The target is a DUF4352 domain-containing protein from Flexivirga.

Target sequence: MINGDSSGKFKLAVKSMVKAPASAYAAANLNKSNGTLYYVNFDVTNLGGSKYGFHPTSVNMFELRPVFGASQKGRTGGAPLQDMPGCKAGSYTNMSVGQTASACYFYQITGPAPTQVMWYDFTTKIVWSK

Starting nanobody, numbered sequentially along the chain: EVQLVESGGGLVQPGGSLRLSCAASGYTSDIDIMGWYRQAPGKGREFVAAISYFGNTHYADSVKGRFTISRDNSKNTVYLQMNSLRAEDTAVYYCAALSDSEGFRLYWGQGTQVTVSS

Modelled complex:
């Protein structure tokens, strides 16, 4: 589905986008005034061709993000290095070709709840809708 | 609107180092992610590294361990320290910034040439 050059080919499936529990703000040391915290859970499948190995956190957090509306402001928190309440950290361990693994990125967003997540790498655009 | 100005590119020998800088100006309060892409001749743009407003980093596997991204939020400036450079790192390096104002907004610098050759 996605061709990442040095990361090879992979398949990406967004499984959920959910509001984080209140405890997550303290766990991540986040200021609530920057918006509501959302988790994006996804599965990634290594389809081969990576030059340097492929792991769940090879998915570029810069290219996977919620779709922000006109009245929204969001900040990407990145892949957690440790588990957060409801957001399981992705592994840095290389995946075998054909293997699927899960990861979670988090975002802080003002305004209404986002309804879509987008992957855009300037070649491939994929949108997941609720 | 946001303007990005890159500096620090040049010619360097294999194994050498360069430090790229990119300063953002204009409506910078909405910028979240700053980072770097690169484009070698005949290839598409390739992600290199990015850093969030909160300091979380993401590196392409091809540069992990050799490149370090950092930012100074008070100056709206992102830096890329490139060590142990290889011929395969030769490319035009583009600064990128993402704004969360009025939906997804992506801004690009004009690029700076990095050439690694003996």

All structures and binding effects described here were predicted by computation, and none was measured.

The first variant, D32P, was predicted to impair binding. Asp32 in the binder's CDR1 had rested against target Arg75 and Thr76, forming hydrogen bonds with Thr76 that included its backbone. With proline, no reliable bound arrangement emerged. Proline cannot supply those side-chain bonds and also restricts the loop, so either effect could have contributed.

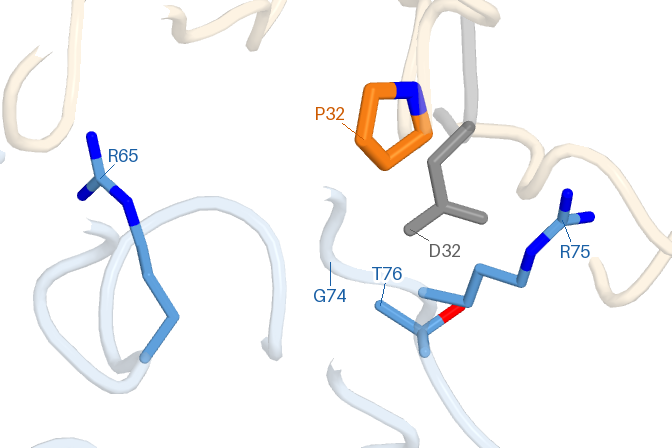
D32P beside target Arg75 and Thr76, with the old side chain in gray, the new one in orange and target residues in blue. Each close-up shows one of several predicted models, with close polar atoms joined by dashes; some don't hold up in repeat predictions, and the text doesn't count them.

E102M, in CDR3, was predicted to be harmful. Binder Glu102 had only grazed target Gly69, Ala70 and Gln72, yet the methionine variant could not be placed with confidence. Such faint contacts did not explain the result.

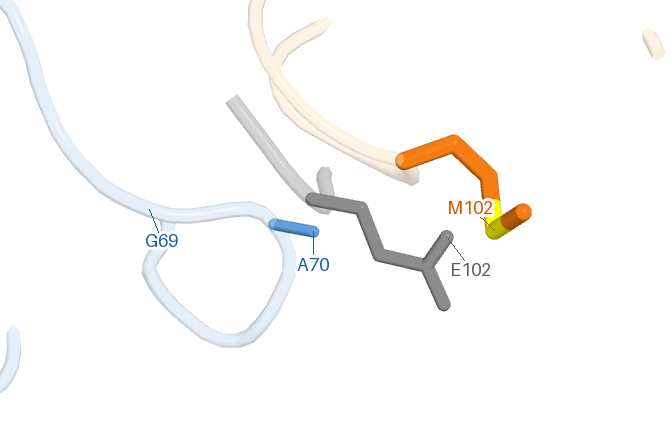
E102M near target Gly69 and Ala70.

For D32L+Y53W, the prediction was a severe impairment of binding. Binder Asp32 had hydrogen-bonded to target Thr76, and both it and CDR2 Tyr53 had lain against target Arg75. The variant had no dependable pose. Losing the aspartate's bonds may have mattered, as with proline, but the larger ring at position 53 could also have contributed.

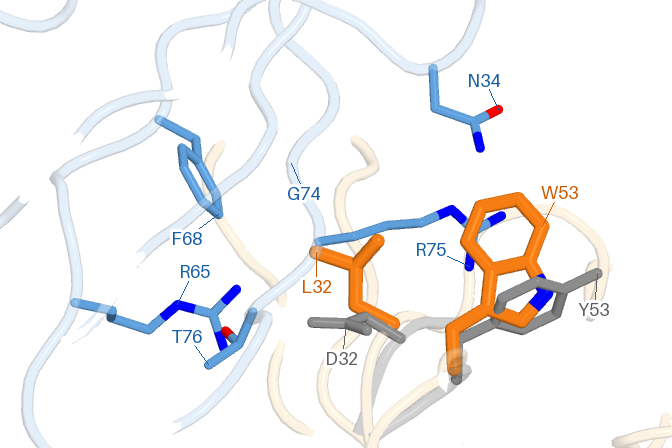
D32L+Y53W overlaid on the parent's pose, near target Gly74, Arg75 and Thr76.

F104Q was predicted to improve binding greatly, and this variant became the parent sequence. In CDR3, Phe104 had leaned on target Arg65. Glutamine instead hydrogen-bonded to the backbone of target Pro66 and Phe68 and fitted against Val67 and Phe68. An amide can both donate and accept hydrogen bonds, which probably suited this accessible backbone better than a nonpolar ring did. Elsewhere, binder Ala50 and His58 gained interactions with target Met61, while Tyr37 and Trp108 lost contact with target Phe122.

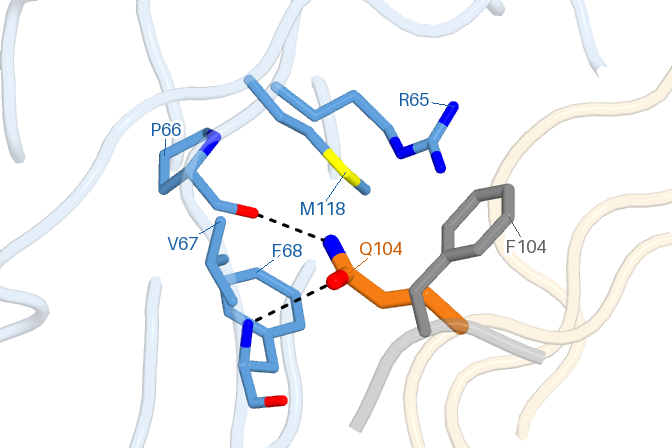
F104Q with target Arg65, Pro66, Val67 and Phe68.

N56I, in CDR2, was predicted to be harmless but no help, and it was not kept. Binder Asn56 had hydrogen-bonded to the backbone of target Gly77 and Ala79 and touched Leu81. Isoleucine lay against target Gly77, Leu81 and Phe106, so added nonpolar contact apparently balanced the lost bonds.

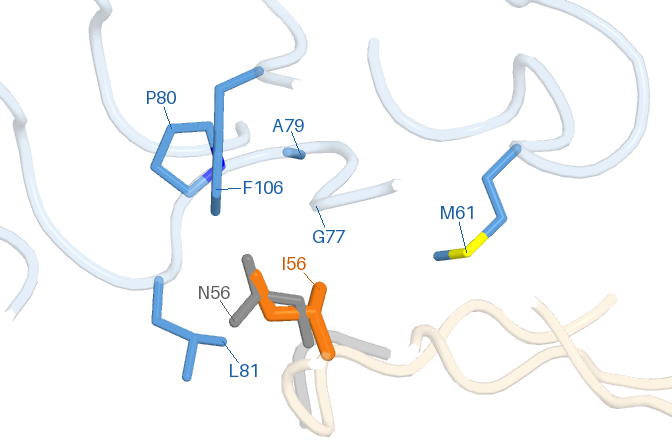
N56I among target Gly77, Ala79, Leu81 and Phe106.

E102G left predicted binding essentially unchanged, and the parent sequence stayed. Binder Glu102 now had no consistent partner, and glycine merely brushed target Ala70. The glutamate therefore seemed dispensable in this background, which left the earlier methionine result unexplained.

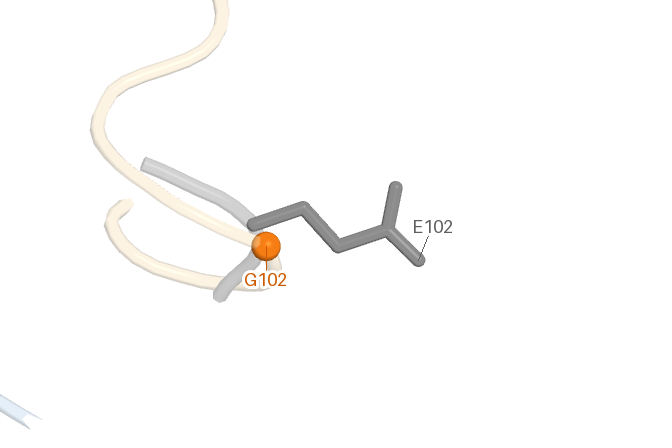
E102G, with no target residue near enough to be drawn.

The CDR1 substitution S29R was predicted to impair binding. Binder Ser29 had used its backbone to hydrogen-bond to target Arg75, which the new arginine hardly reached. Some CDR2 contacts with target Met61 and Phe106 also disappeared. A long, positive side chain near another arginine may have shifted the loop.

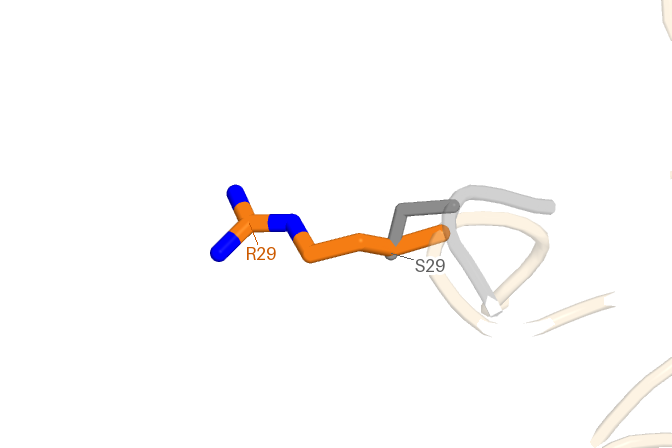
S29R, with no target residue within drawing range.

M34L was predicted to be neutral and was not carried forward. Both methionine and leucine at this CDR1 position only skimmed target Phe62, consistent with a conservative exchange that contributed little to the interface. Binder Tyr37 gained a hydrogen bond to target Glu63 without evident benefit.

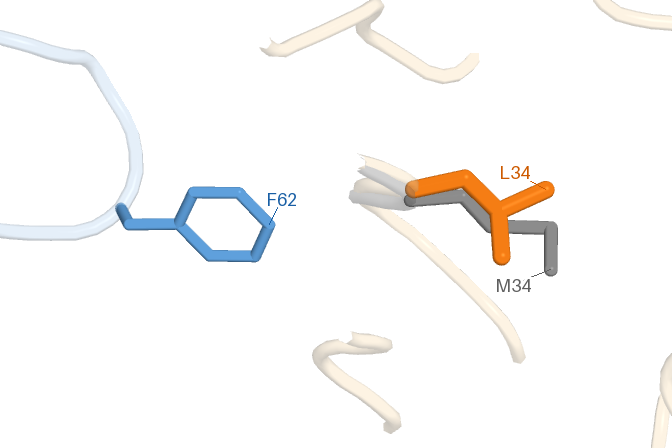
M34L near target Phe62.

I33Y was predicted to be very harmful. Ile33 in CDR1 had nestled among target Met61, Phe62 and Thr76, and the tyrosine variant yielded no trustworthy complex. A space suited to a compact, branched hydrocarbon probably could not accept a long ring with a polar tip.

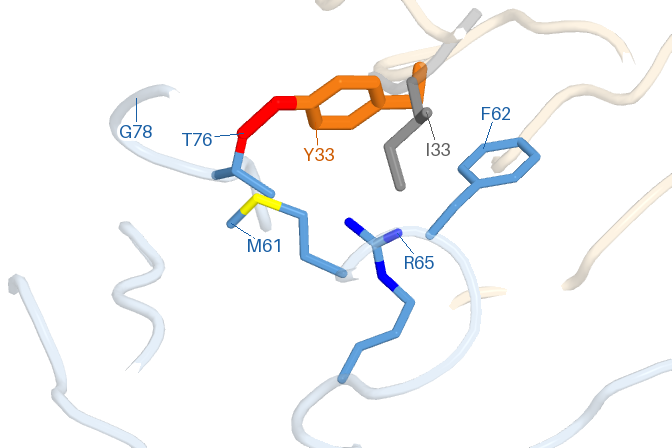
I33Y among target Met61, Phe62 and Thr76.

With G35F, predicted binding was strongly impaired. Gly35 in CDR1 had scarcely touched target Phe62. The new ring did reach it, but binder Tyr37 lost its own contact with that residue, and binder Ile33 and Ala50 lost theirs with target Met61. The added bulk seemed to make its contact at its neighbours' expense.

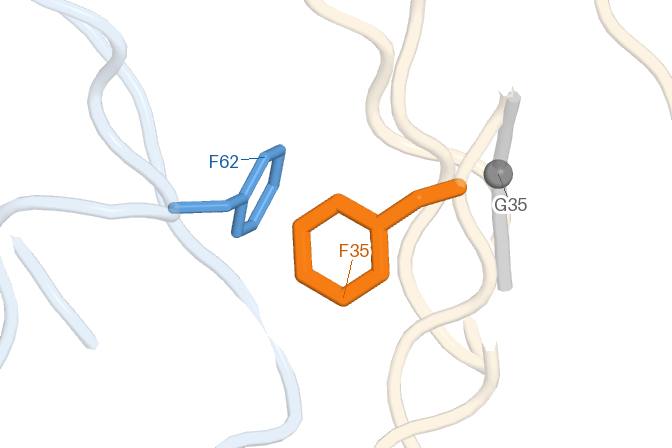
G35F beside target Phe62, with the parent binder overlaid on the variant's pose.

G35N, at the same position, was also predicted to do great harm. Glycine had sat at the edge of contact with target Phe62, whereas asparagine left the binder's placement uncertain. Since both a polar and an aromatic replacement fared badly, the likely requirement was glycine's small size or its backbone freedom.

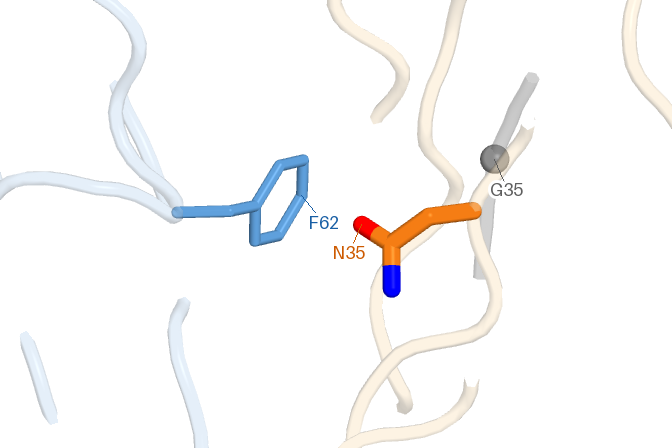
G35N beside target Phe62.

Shortening a CDR3 side chain with L98A was predicted to impair binding. Leucine had spanned target Phe62 and Arg65, while alanine reached only Phe62. Binder Ser52 also lost its hydrogen bond to the backbone of target Thr76. Arginine has a hydrocarbon stem as well as a charged tip, so leucine's reach may have provided useful nonpolar contact.

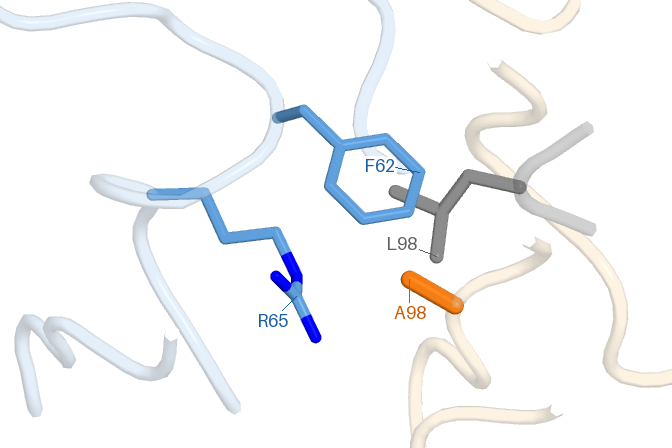
L98A with target Phe62 and Arg65.

The pair I33F+S52L was predicted to be highly harmful. Binder Phe33 kept isoleucine's contact with target Phe62 but lost Met61 and Thr76. In CDR2, Leu52 touched target Met61, Thr76 and Gly77 but could not replace serine's hydrogen bond to the Thr76 backbone. Binder His58 also lost interactions with target Met61 and Tyr105. Crowding was a plausible cause, although the cost could not be divided between the substitutions.

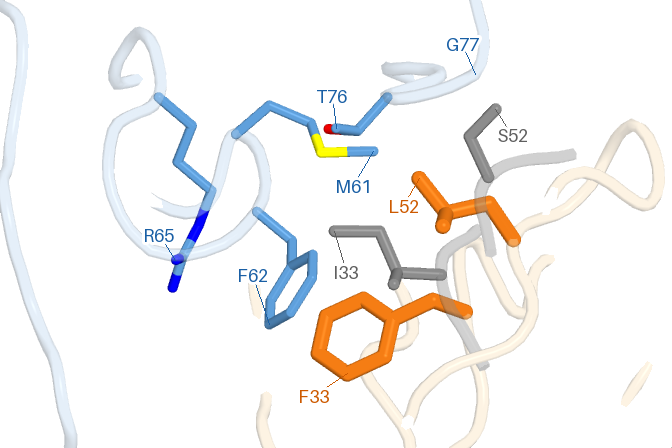
I33F+S52L with target Met61, Phe62, Thr76 and Gly77.

S52N was predicted to impair binding. Asparagine preserved serine's contact with target Met61 and its bond to the Thr76 backbone, and it added a bond to the Gly77 backbone. However, binder Ala50 parted from target Met61, and binder His58 from target Tyr105. Even a modest increase in size may have disturbed the surrounding fit more than the extra bonding repaid.

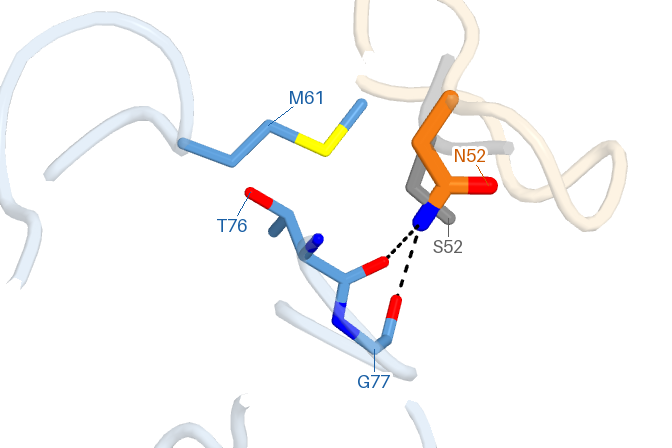
S52N beside target Met61, Thr76 and Gly77.

A harmful effect was predicted for F54E in CDR2. The phenylalanine ring had covered target Leu30, Arg75, Thr76, Gly77 and Phe106. Glutamate retained only Leu30 from that set and added a hydrogen bond to target Asn34, with no salt bridge to Arg75. This patch appeared to prefer a broad nonpolar surface to a negative charge.

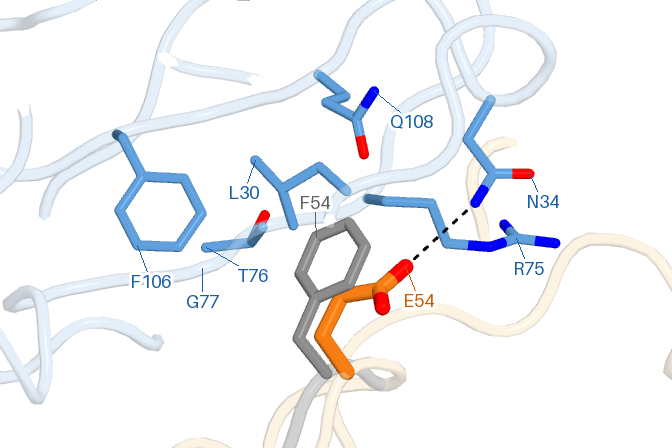
F54E among target Leu30, Asn34, Arg75 and Phe106.

N56I+L106V was predicted to improve binding and became the new parent sequence. Binder Ile56 exchanged asparagine's hydrogen bonds for close contact with target Gly77, Ala79, Leu81 and Phe106. In CDR3, Val106 touched target Phe62 and Phe122, as leucine had. Framework Tyr37 gained interactions with target Glu63 and Phe122, and binder Tyr53 hydrogen-bonded to target Arg75, although binder Leu98 left target Phe62. Because N56I alone had been neutral, the gain presumably needed the smaller valine, which may have let its neighbours settle. L106V was not tried alone, so it might also have depended on Ile56.

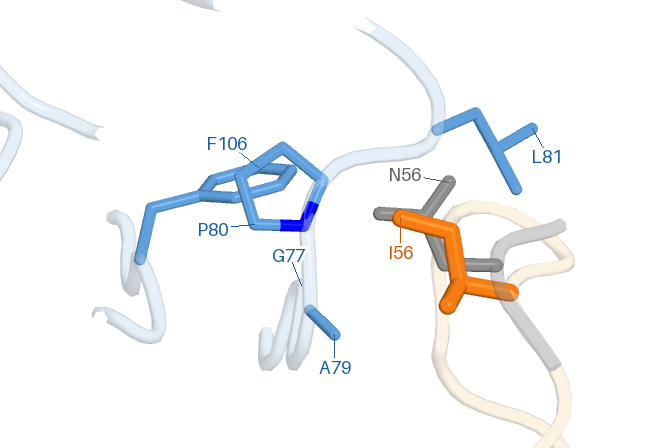
N56I, from N56I+L106V, with target Gly77, Ala79, Leu81 and Phe106.

H58W+L98E was predicted to impair binding severely. His58 in CDR2 had contacted target Asn60, Met61 and Tyr105 and hydrogen-bonded to the backbone of Met61 and Ala79, while binder Leu98 had lain along target Arg65. No convincing complex was obtained for the variant. Tryptophan may have been too large, or glutamate poorly suited to a partly nonpolar site despite the nearby arginine, but these effects could not be separated.

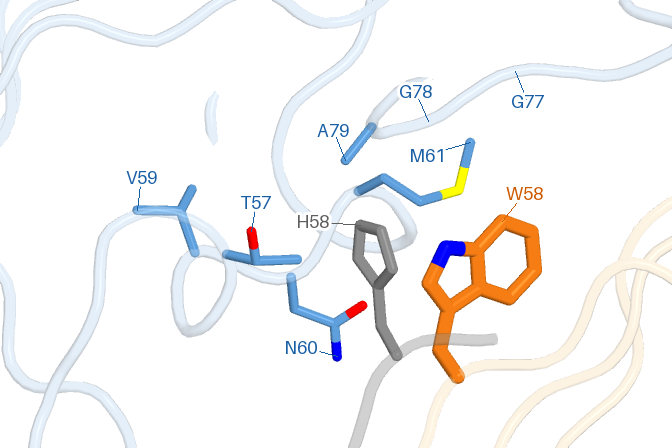
H58W, from H58W+L98E, with target Asn60, Met61 and Ala79.

The best design overall carried N56I+F104Q+L106V. It was predicted to bind far better than the starting nanobody, and its interface was modelled with confidence.

Final sequence: EVQLVESGGGLVQPGGSLRLSCAASGYTSDIDIMGWYRQAPGKGREFVAAISYFGITHYADSVKGRFTISRDNSKNTVYLQMNSLRAEDTAVYYCAALSDSEGQRVYWGQGTQVTVSS

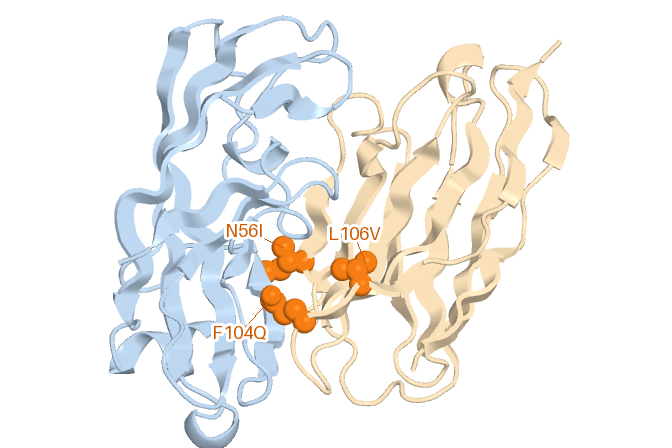
The whole final complex, with the target in pale blue, the binder in pale orange and the side chains changed by N56I+F104Q+L106V as orange spheres.

Taken together, the predictions favored a close, mostly nonpolar fit around target Met61, Phe62 and Phe122. The binder supplied it through Ile33, Tyr37 and Val106, with glycine at position 35 apparently leaving the necessary room. Near target Phe106, the favored design had an aromatic ring at binder position 54 and isoleucine at 56, the latter part of a gain only alongside Val106. Against target Arg65, leucine at binder position 98 was preferred to alanine.

Where the target offered backbone groups, the predictions mostly favored polar side chains of the appropriate length. The clearest case was binder Gln104, bonding to target Pro66 and Phe68. Binder Asp32 and Ser52 played that role at target Thr76, as did binder His58 at target Met61 and Ala79.

The predictions argued against aromatic bulk at binder position 33, larger residues at 35 or 52, proline at 32, arginine at 29, glutamate at 54, methionine at 102, and tryptophan at 58 combined with glutamate at 98. They also showed that an added contact or hydrogen bond could come with a net loss, so each substitution had to be judged together with its effect on its neighbours.